User: The target is a bacterial Ner winged helix-turn-helix DNA-binding domain-containing protein.

Target sequence: MDKCQVVDIPSDLEKKREWIKYMLKIQGLSLAALGRKHKTSRQVVSTALYKPSPRWEHEIATALGMKPSEIWPERYDEEYEISLRHKEAS

Starting nanobody, numbered sequentially along the chain: QVQLAESGGGLVQPGGSLRLSCSASGGSGSIQAMGWYRQAPGKQRELVASILMLRNERTNYADSVKGRFTISRDNVEKRVYLEMNNLKPEDTAVYYCNAFNPGGDYWGQGTQVTVSS

In silico complex, binder last:
């Protein structure tokens, strides 16, 4: 099976944050708009730009038409992270 | 460097239709977004329609054009279209094609759309 092309996303953290904000903006969205949609603050949603926040990573990624692991690959290890979460939940 | 070539502008009567086209060429990275902006005399440039081309396609429209304009793309030729229907005098502006990748934000030269009553 051919591996899906990786979207070229800035690896520098500050540039990645600006990339996320810009992509939301051209969709007519913003971190604030996502907050209003989910009845929470812009600050809560913006946490995902700085540290792991799985719910808000998912909401941002969905808004961009992507998976969270495609935006934050360093926060996800499909084999390792799934194992840790599964073990913890059990 | 991404180069953008726009076409399809012109003069049309109210209620008429136009189709704008923009092709992108050059550049070293995949284009992640394309769109159309417009600027009327004495007004700021505003987003008209955008298409996000990451993993899954996402489109967005300004409220003033929803239901009348449609953005679409042709993956094979790196081209986007803006179908403009039921045109109004308020749609008169210079329309600019825009493209984005992590290397930069690129703009076309603009094409005049005039809707005269």
């Amino acid at each position: 099976m051919d591996k899906c092309q990786v979207v070229d996303i800035p690896s520098d953290l500050e540039k990645k944050r600006e990339w996320i904000k810009y992509m939301l903006k051209i969709q007519g969205l913003s971190l604030a708009a996502l907050g209003r949609k989910h009845k929470t603050s812009r600050q809560v949603v913006s946490t995902a730009l700085y540290k792991p926040s799985p719910r808000w990573e998912h909401e941002i990624a969905t808004a961009l038409g992507m998976k969270p692991s495609e935006i934050w690959p360093e926060r996800y290890d499909e084999e390792y992270e799934i194992s840790l979460r599964h073990k913890e939940a059990s | 460097q991404v180069q953008l070539a726009e076409s399809g502008g012109g003069l049309v009567q109210p209620g008429g239709s136009l189709r704008l086209s923009c092709s992108a060429s050059g550049g070293s990275g995949s284009i992640q977004a394309m769109g159309w902006y417009r600027q009327a005399p004495g007004k700021q440039r505003e987003l008209v329609a955008s298409i996000l081309m990451l993993r899954n396609e996402r489109t967005n429209y300004a409220d003033s054009v929803k239901g009348r304009f449609t953005i679409s793309r042709d993956n094979v030729e790196k081209r986007v279209y803006l179908e403009m229907n039921n045109l109004k005098p308020e749609d008169t502006a210079v329309y600019y094609c825009n493209a984005f990748n992590p290397g930069g934000d690129y703009w076309g030269q603009g094409t005049q759309v005039t809707v005269s009553s």

Model: All structures and binding effects here are computed, not measured, with variants judged by a model's score for the interface.

User: What do Q32Y, R55N and P102Y do to the nanobody?

Model: In CDR1, Q32 hydrogen-bonds to the target's W19 and D8 backbone and rests against M23. In CDR2, R55 bonds to the Q5 backbone, touches M66 and forms a salt bridge with E70, while P102 in CDR3 lies against D8. The variant is a far poorer predicted binder, with no reliable placement on the target. Losing polar anchors while adding two bulky rings may be responsible. The starting design stays.

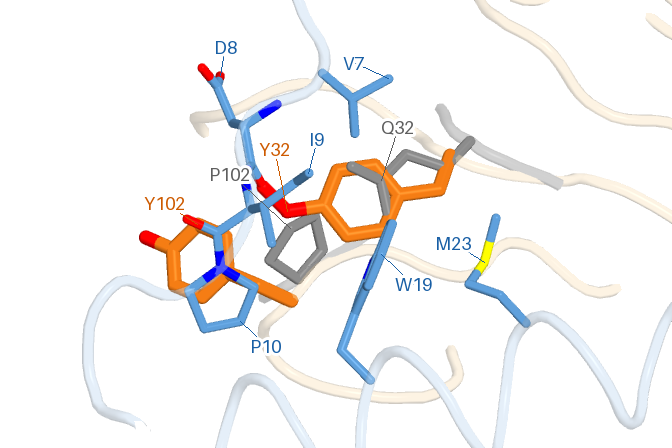
Q32Y and P102Y near target D8, W19 and M23, with old side chains gray, new ones orange and target residues blue. The close-ups each come from a single predicted structure, whose polar contacts are dashed; the text goes by what most predictions agree on, which may be fewer bonds.

User: What about F100I and N101T in CDR3?

Model: F100 lies against the target's W19, Y22 and M23, and N101 has no lasting contact. Computed binding goes up, making this the best design so far. I100 meets Y22, M23 and I26, while T101 only grazes W19. The binder's A33 now reaches M23 and I26, and its L47 reaches Q27, although L52 loses I26 and L64, and L54 loses V7. A smaller, branched side chain may let the binder settle closer to this helix, but neither mutation is tested alone.

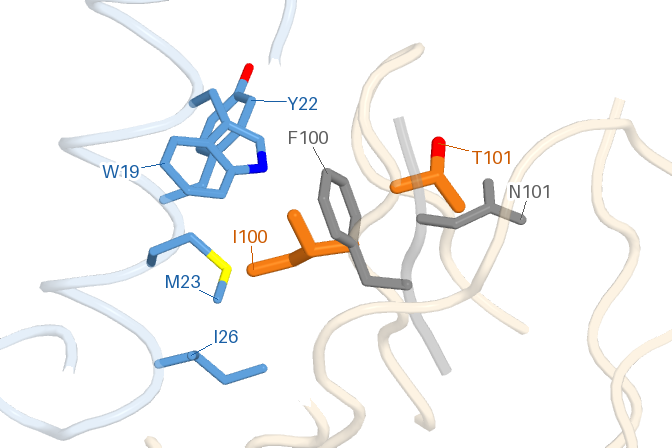
F100I and N101T beside target W19, Y22, M23 and I26.

User: With those carried forward, how does L52K fare?

Model: L52, in CDR2, sits against the target's M23 and Q27. With lysine there, the modelled interface deteriorates sharply and no dependable pose emerges. A charge is probably costly to bury beside the nonpolar M23.

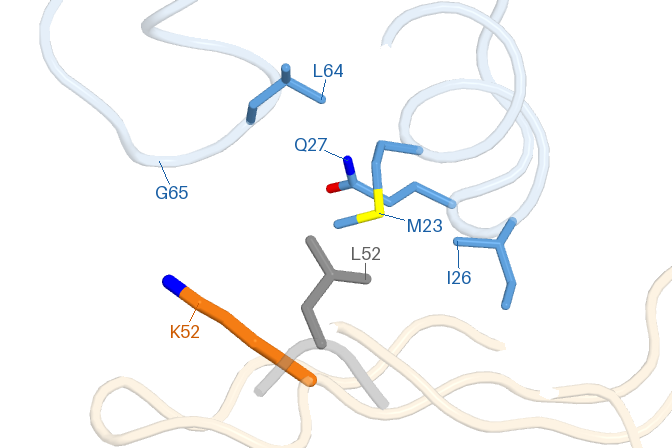
L52K overlaid on the earlier pose, near target M23, I26 and Q27.

User: Next are M34I, R55L and P102R together.

Model: M34, in CDR1, just brushes the target's I26, R55 pairs with E70, and P102 touches D8. The variant is predicted to bind much more weakly. I34 still brushes I26, and L55 only skims V6, V7 and E70. R102 contacts D8 and I9, adding a salt bridge to the former and a hydrogen bond to the latter's backbone. These gains may not repay the lost E70 pairing or the lost rigidity of proline.

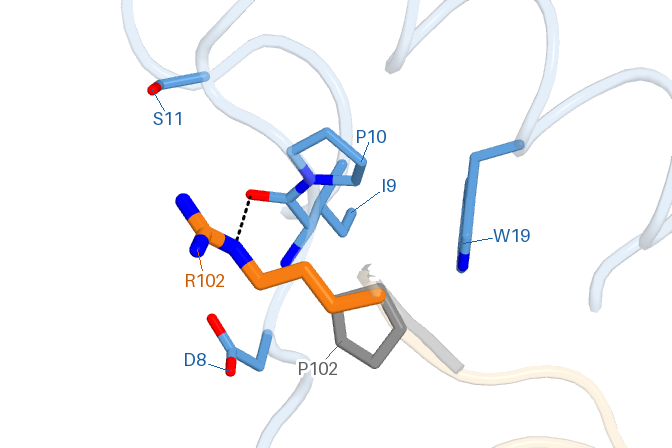
P102R near target D8, I9 and P10.

User: The binder's T101 hardly reaches the target's W19. What happens with T101G?

Model: Computed binding drops steeply, and the binder's position becomes uncertain. Direct contacts do not explain this. Glycine may loosen the loop that holds I100 and P102 in place.

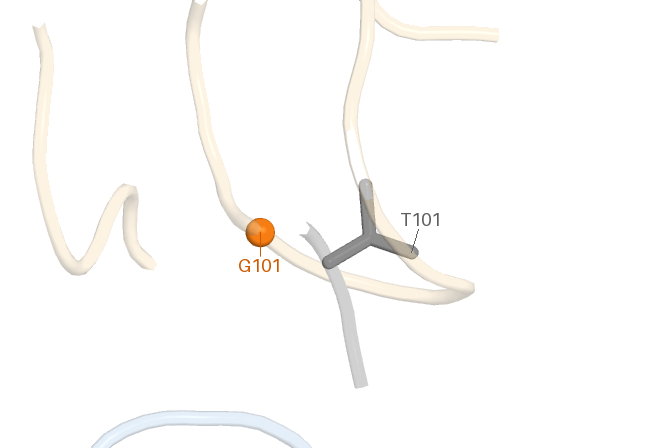
T101G, with no target residue close enough to draw.

User: And L54V with R58Q, both in CDR2?

Model: L54 leans on the target's M23 and M66, and R58 hydrogen-bonds to Q27 and the A63 backbone. The pair is far inferior by the score and yields no trustworthy pose. Both replacements are shorter, so either might fall short of its partners.

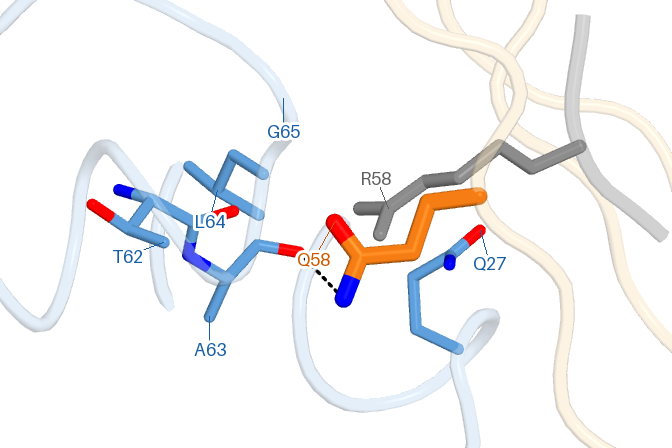
R58Q near target Q27, T62 and A63.

User: How do A33D, S50N and R58K turn out?

Model: A33, in CDR1, nestles against the target's M23 and I26. S50, in CDR2, touches I26 and bonds to its backbone, and R58 bonds to Q27 and A63. This is a much poorer predicted binder, without a settled pose. Aspartate would put a charge on a hydrophobic patch, asparagine needs more room than serine, and lysine offers fewer hydrogen bonds than arginine. Any of these could contribute.

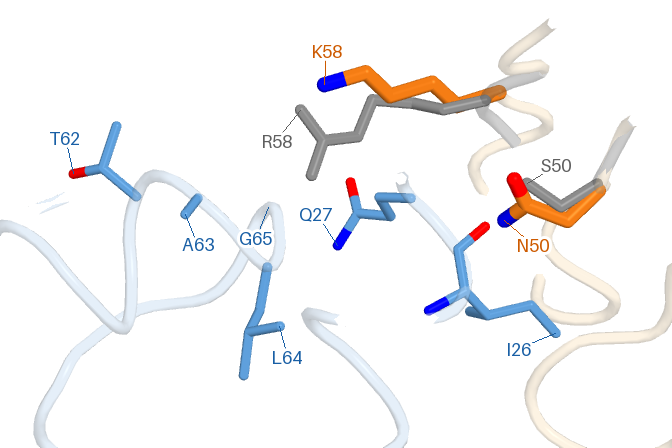
R58K and S50N overlaid on the earlier pose, near target I26, Q27 and A63.

User: What if R58V alone replaces the arginine that bonds to the target's Q27 and A63?

Model: The modelled interface deteriorates badly, and no convincing pose remains. This time the loss belongs to one position. Arginine's long reach and hydrogen-bond donors probably suit the exposed backbone carbonyls at the end of the target's helix, and valine offers neither.

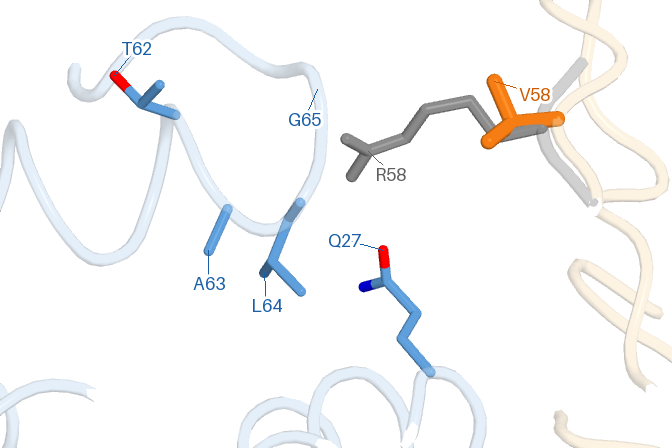
R58V overlaid on the earlier pose, near target Q27, T62 and A63.

User: D105 in CDR3 rests on the target's Y22. What does D105E do?

Model: The variant is predicted to bind more tightly and becomes the best design so far. E105 keeps the Y22 contact and adds a salt bridge with the target's K25. The extra methylene likely brings the same negative charge within reach of that lysine.

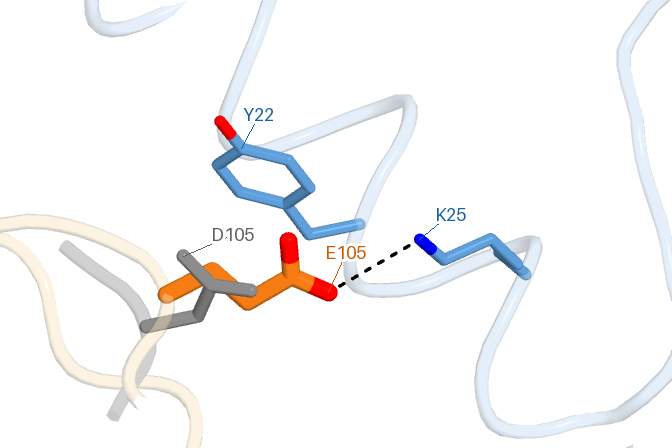
D105E beside target Y22 and K25.

User: Building on that, what about N56Y in CDR2?

Model: N56 has no persistent contact with the target in this design. Computed binding is essentially unchanged, so the mutation is not kept. Y56 finds no steady partner either, which suggests that the ring adds no useful surface here.

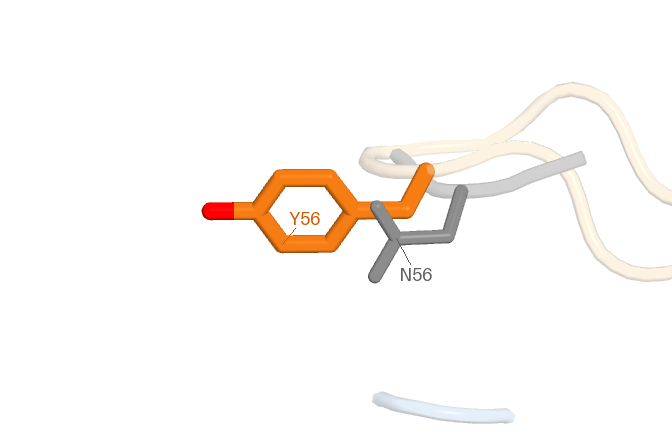
N56Y, with no target residue near enough to show.

User: How about L52W and I100M?

Model: L52 touches the target's M23 and Q27, and I100 fits against Y22, M23 and I26. By the score, the variant is markedly inferior, and its docking is unresolved. Both replacements are hydrophobic, so shape may be the issue: tryptophan is much bulkier than leucine, and methionine is more flexible than isoleucine.

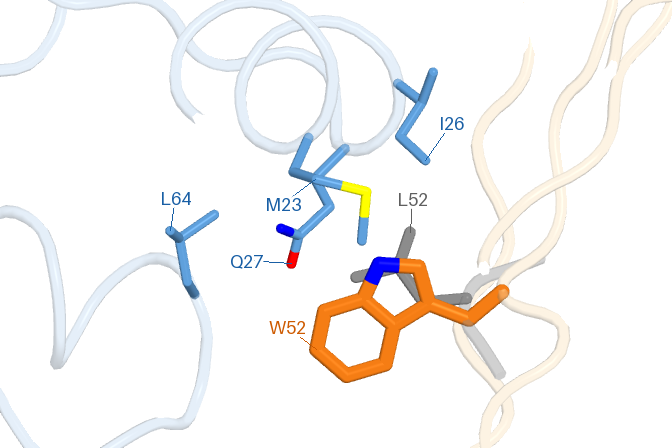
L52W near target M23, I26, Q27 and L64.

User: What happens with R58S and I100F, which restores the original phenylalanine?

Model: R58 bonds to the target's Q27 and A63, while I100 contacts Y22, M23 and I26. Computed binding falls a long way. S58 scarcely reaches Q27, and F100 returns to W19, Y22 and M23, giving up I26. The binder's A33, L52 and L54 all lose M23. The ring may hold them away from the helix, though losing arginine could itself account for the drop.

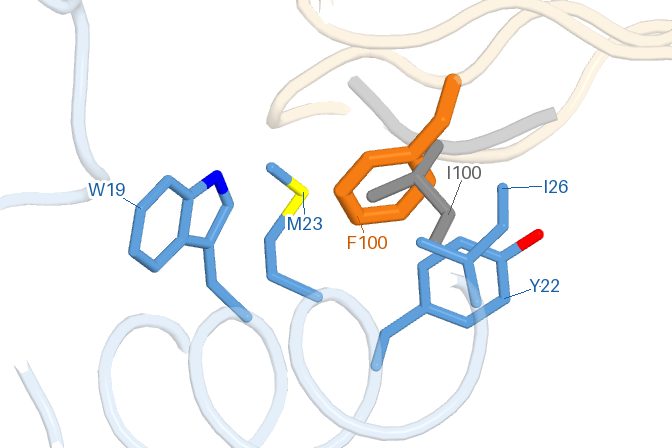
I100F against target W19, Y22, M23 and I26.

User: The binder's S50 touches the target's I26 and bonds to its backbone. How does S50K do?

Model: It is predicted to bind far more weakly, with no credible pose. Serine's short hydroxyl side chain seems suited to a close approach to that backbone, leaving little room for a long, charged lysine.

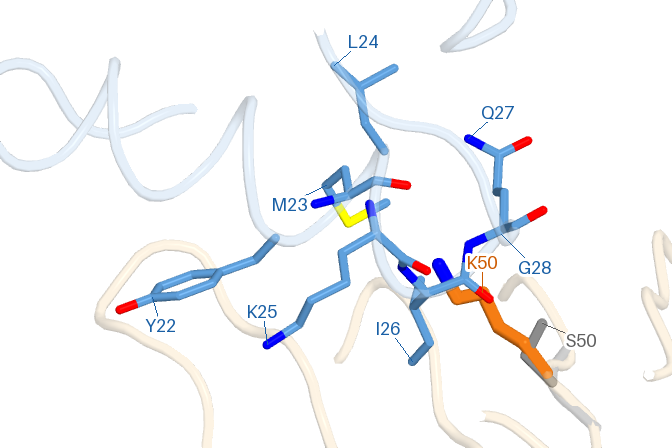
S50K overlaid on the earlier pose, near target I26 and Q27.

User: Now take Q32F, M34Y and R58S.

Model: Q32 bonds to the target's D8 backbone and W19 while touching W19 and M23. M34 grazes I26, and R58 bonds to Q27 and A63. The modelled interface deteriorates severely, leaving the arrangement in doubt. Phenylalanine cannot supply glutamine's hydrogen bonds, and tyrosine may crowd the nanobody's core, but the missing arginine again clouds the cause.

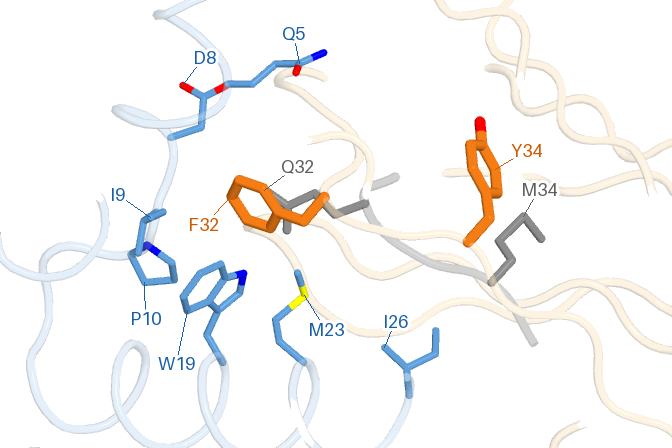
Q32F and M34Y near target D8, W19, M23 and I26.

User: And Q32I, N98L and E105W?

Model: Q32 holds the target's D8 and W19 and touches M23. N98, in CDR3, has only a glancing contact with I26, and E105 meets Y22 and K25. The result is a far poorer predicted binder that the model cannot place reliably. All three mutations trade polar groups for hydrophobic ones, plausibly sacrificing the hydrogen bonds at 32 and the salt bridge at 105.

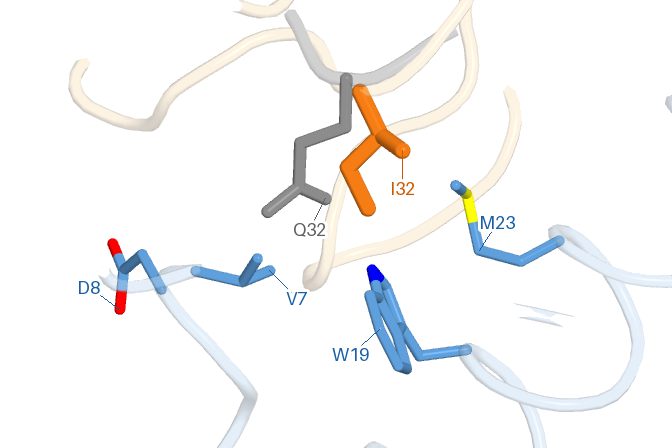
Q32I overlaid on the earlier pose, near target D8, W19 and M23.

User: What do G29H, Q32N and L54Y do?

Model: G29, in CDR1, has no stable contact. Q32 engages the target's D8, W19 and M23, and L54 now touches only M23. The modelled interface improves, and this becomes the best design so far.

H29 hydrogen-bonds to D8, and N32 preserves glutamine's contacts with a shorter amide. Y54 spans V7, M23 and M66 and bonds to the L64 backbone, so its ring appears to cover a hydrophobic patch while its hydroxyl finds a partner. The binder's R55 also bonds to the Q5 backbone again, although L52 loses M23 and E105 loses its salt bridge to K25. The new contacts probably outweigh those losses, but no single mutation can take the credit.

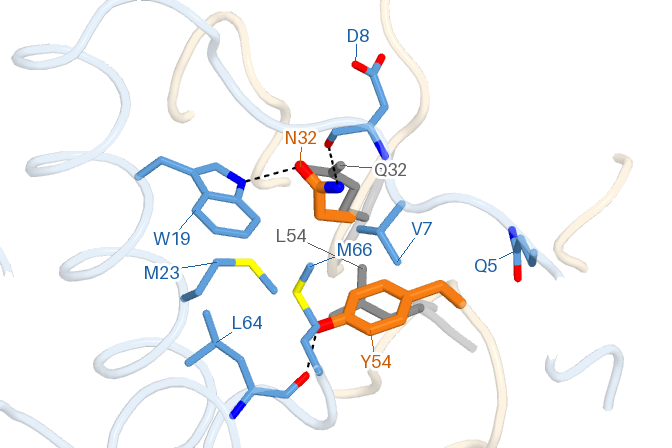
Q32N and L54Y among target V7, D8, W19, M23, L64 and M66.

User: From that design, how do N32A, N98E and I100K fare?

Model: N32 bonds to the target's D8 and W19 and touches M23, N98 skims I26, and I100 lies on Y22, M23 and I26. Computed binding goes down sharply, and no firm pose is found. Alanine removes the amide, and the other two mutations bring charges toward a nonpolar surface, all plausible costs.

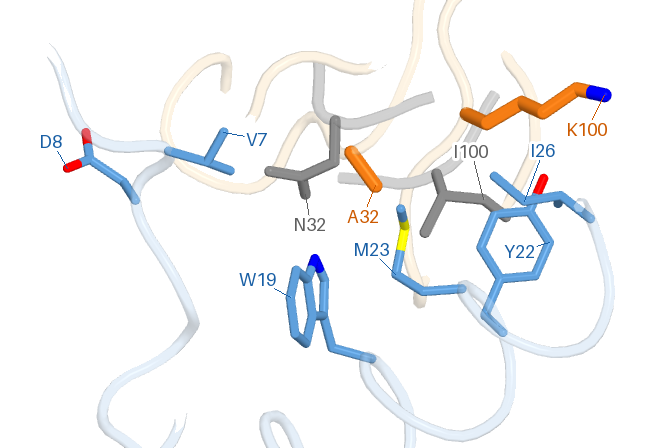
N32A and I100K near target D8, W19, Y22, M23 and I26.

User: What about S50K, L52M and E105R?

Model: S50 sits against the target's I26 and bonds to its backbone, L52 touches Q27, and E105 touches Y22. The variant is greatly inferior by the score, with an indeterminate pose. S50K was already damaging alone and may suffice, so little can be inferred about methionine at 52 or the charge reversal near the target's K25.

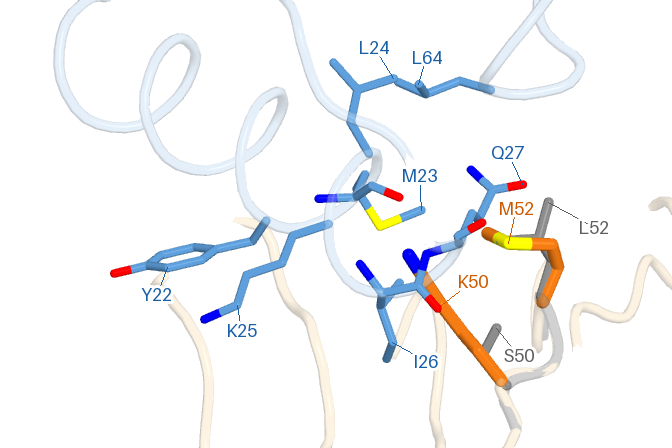
S50K and L52M overlaid on the earlier pose, near target M23, I26 and Q27.

User: Which design is best overall, and what does this target want from a binder?

Model: The best carries G29H, Q32N, L54Y, F100I, N101T and D105E. It is predicted to bind far more tightly than the start, with a confidently modelled interface.

Its sequence is: QVQLAESGGGLVQPGGSLRLSCSASGGSHSINAMGWYRQAPGKQRELVASILMYRNERTNYADSVKGRFTISRDNVEKRVYLEMNNLKPEDTAVYYCNAITPGGEYWGQGTQVTVSS

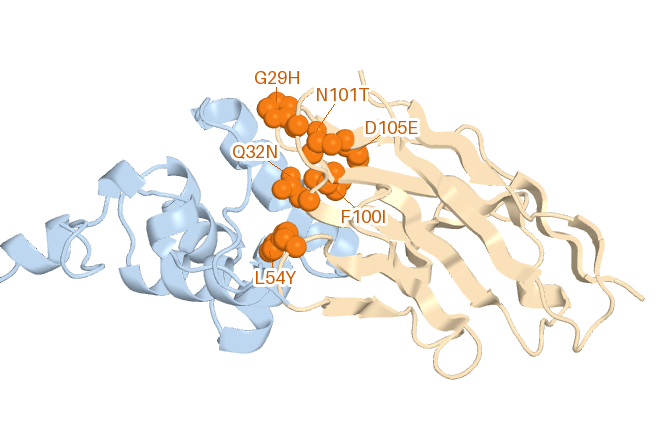
The final complex, with the target pale blue, the binder pale orange and side chains that differ from the start as orange spheres.

The predictions favor close, compact packing on the target helix bearing W19, Y22, M23, I26 and Q27. The binder supplies this with a small A33, a branched I100, leucines at 47 and 52, and S50 bonded to the I26 backbone. Beside these, Y54 covers the target's V7, M23 and M66.

Around that core, they favor polar groups of suitable reach: an amide at binder position 32 for the target's D8 backbone and W19, H29 for D8, R55 for Q5 and E70, and R58 for the T62 and A63 backbone. Glutamate is preferred to aspartate at 105, though its salt bridge to K25 does not persist. In CDR3, P102 lies along the target's D8, I9 and P10, and T101 may support the loop.

Single mutations argue against lysine at 50 or 52, valine at 58 and glycine at 101, while tyrosine at 56 gains nothing. Less directly, combined mutations suggest that the predictions disfavor losing the amide at 32 or either arginine, and putting charge or extra bulk against the target's M23 and I26.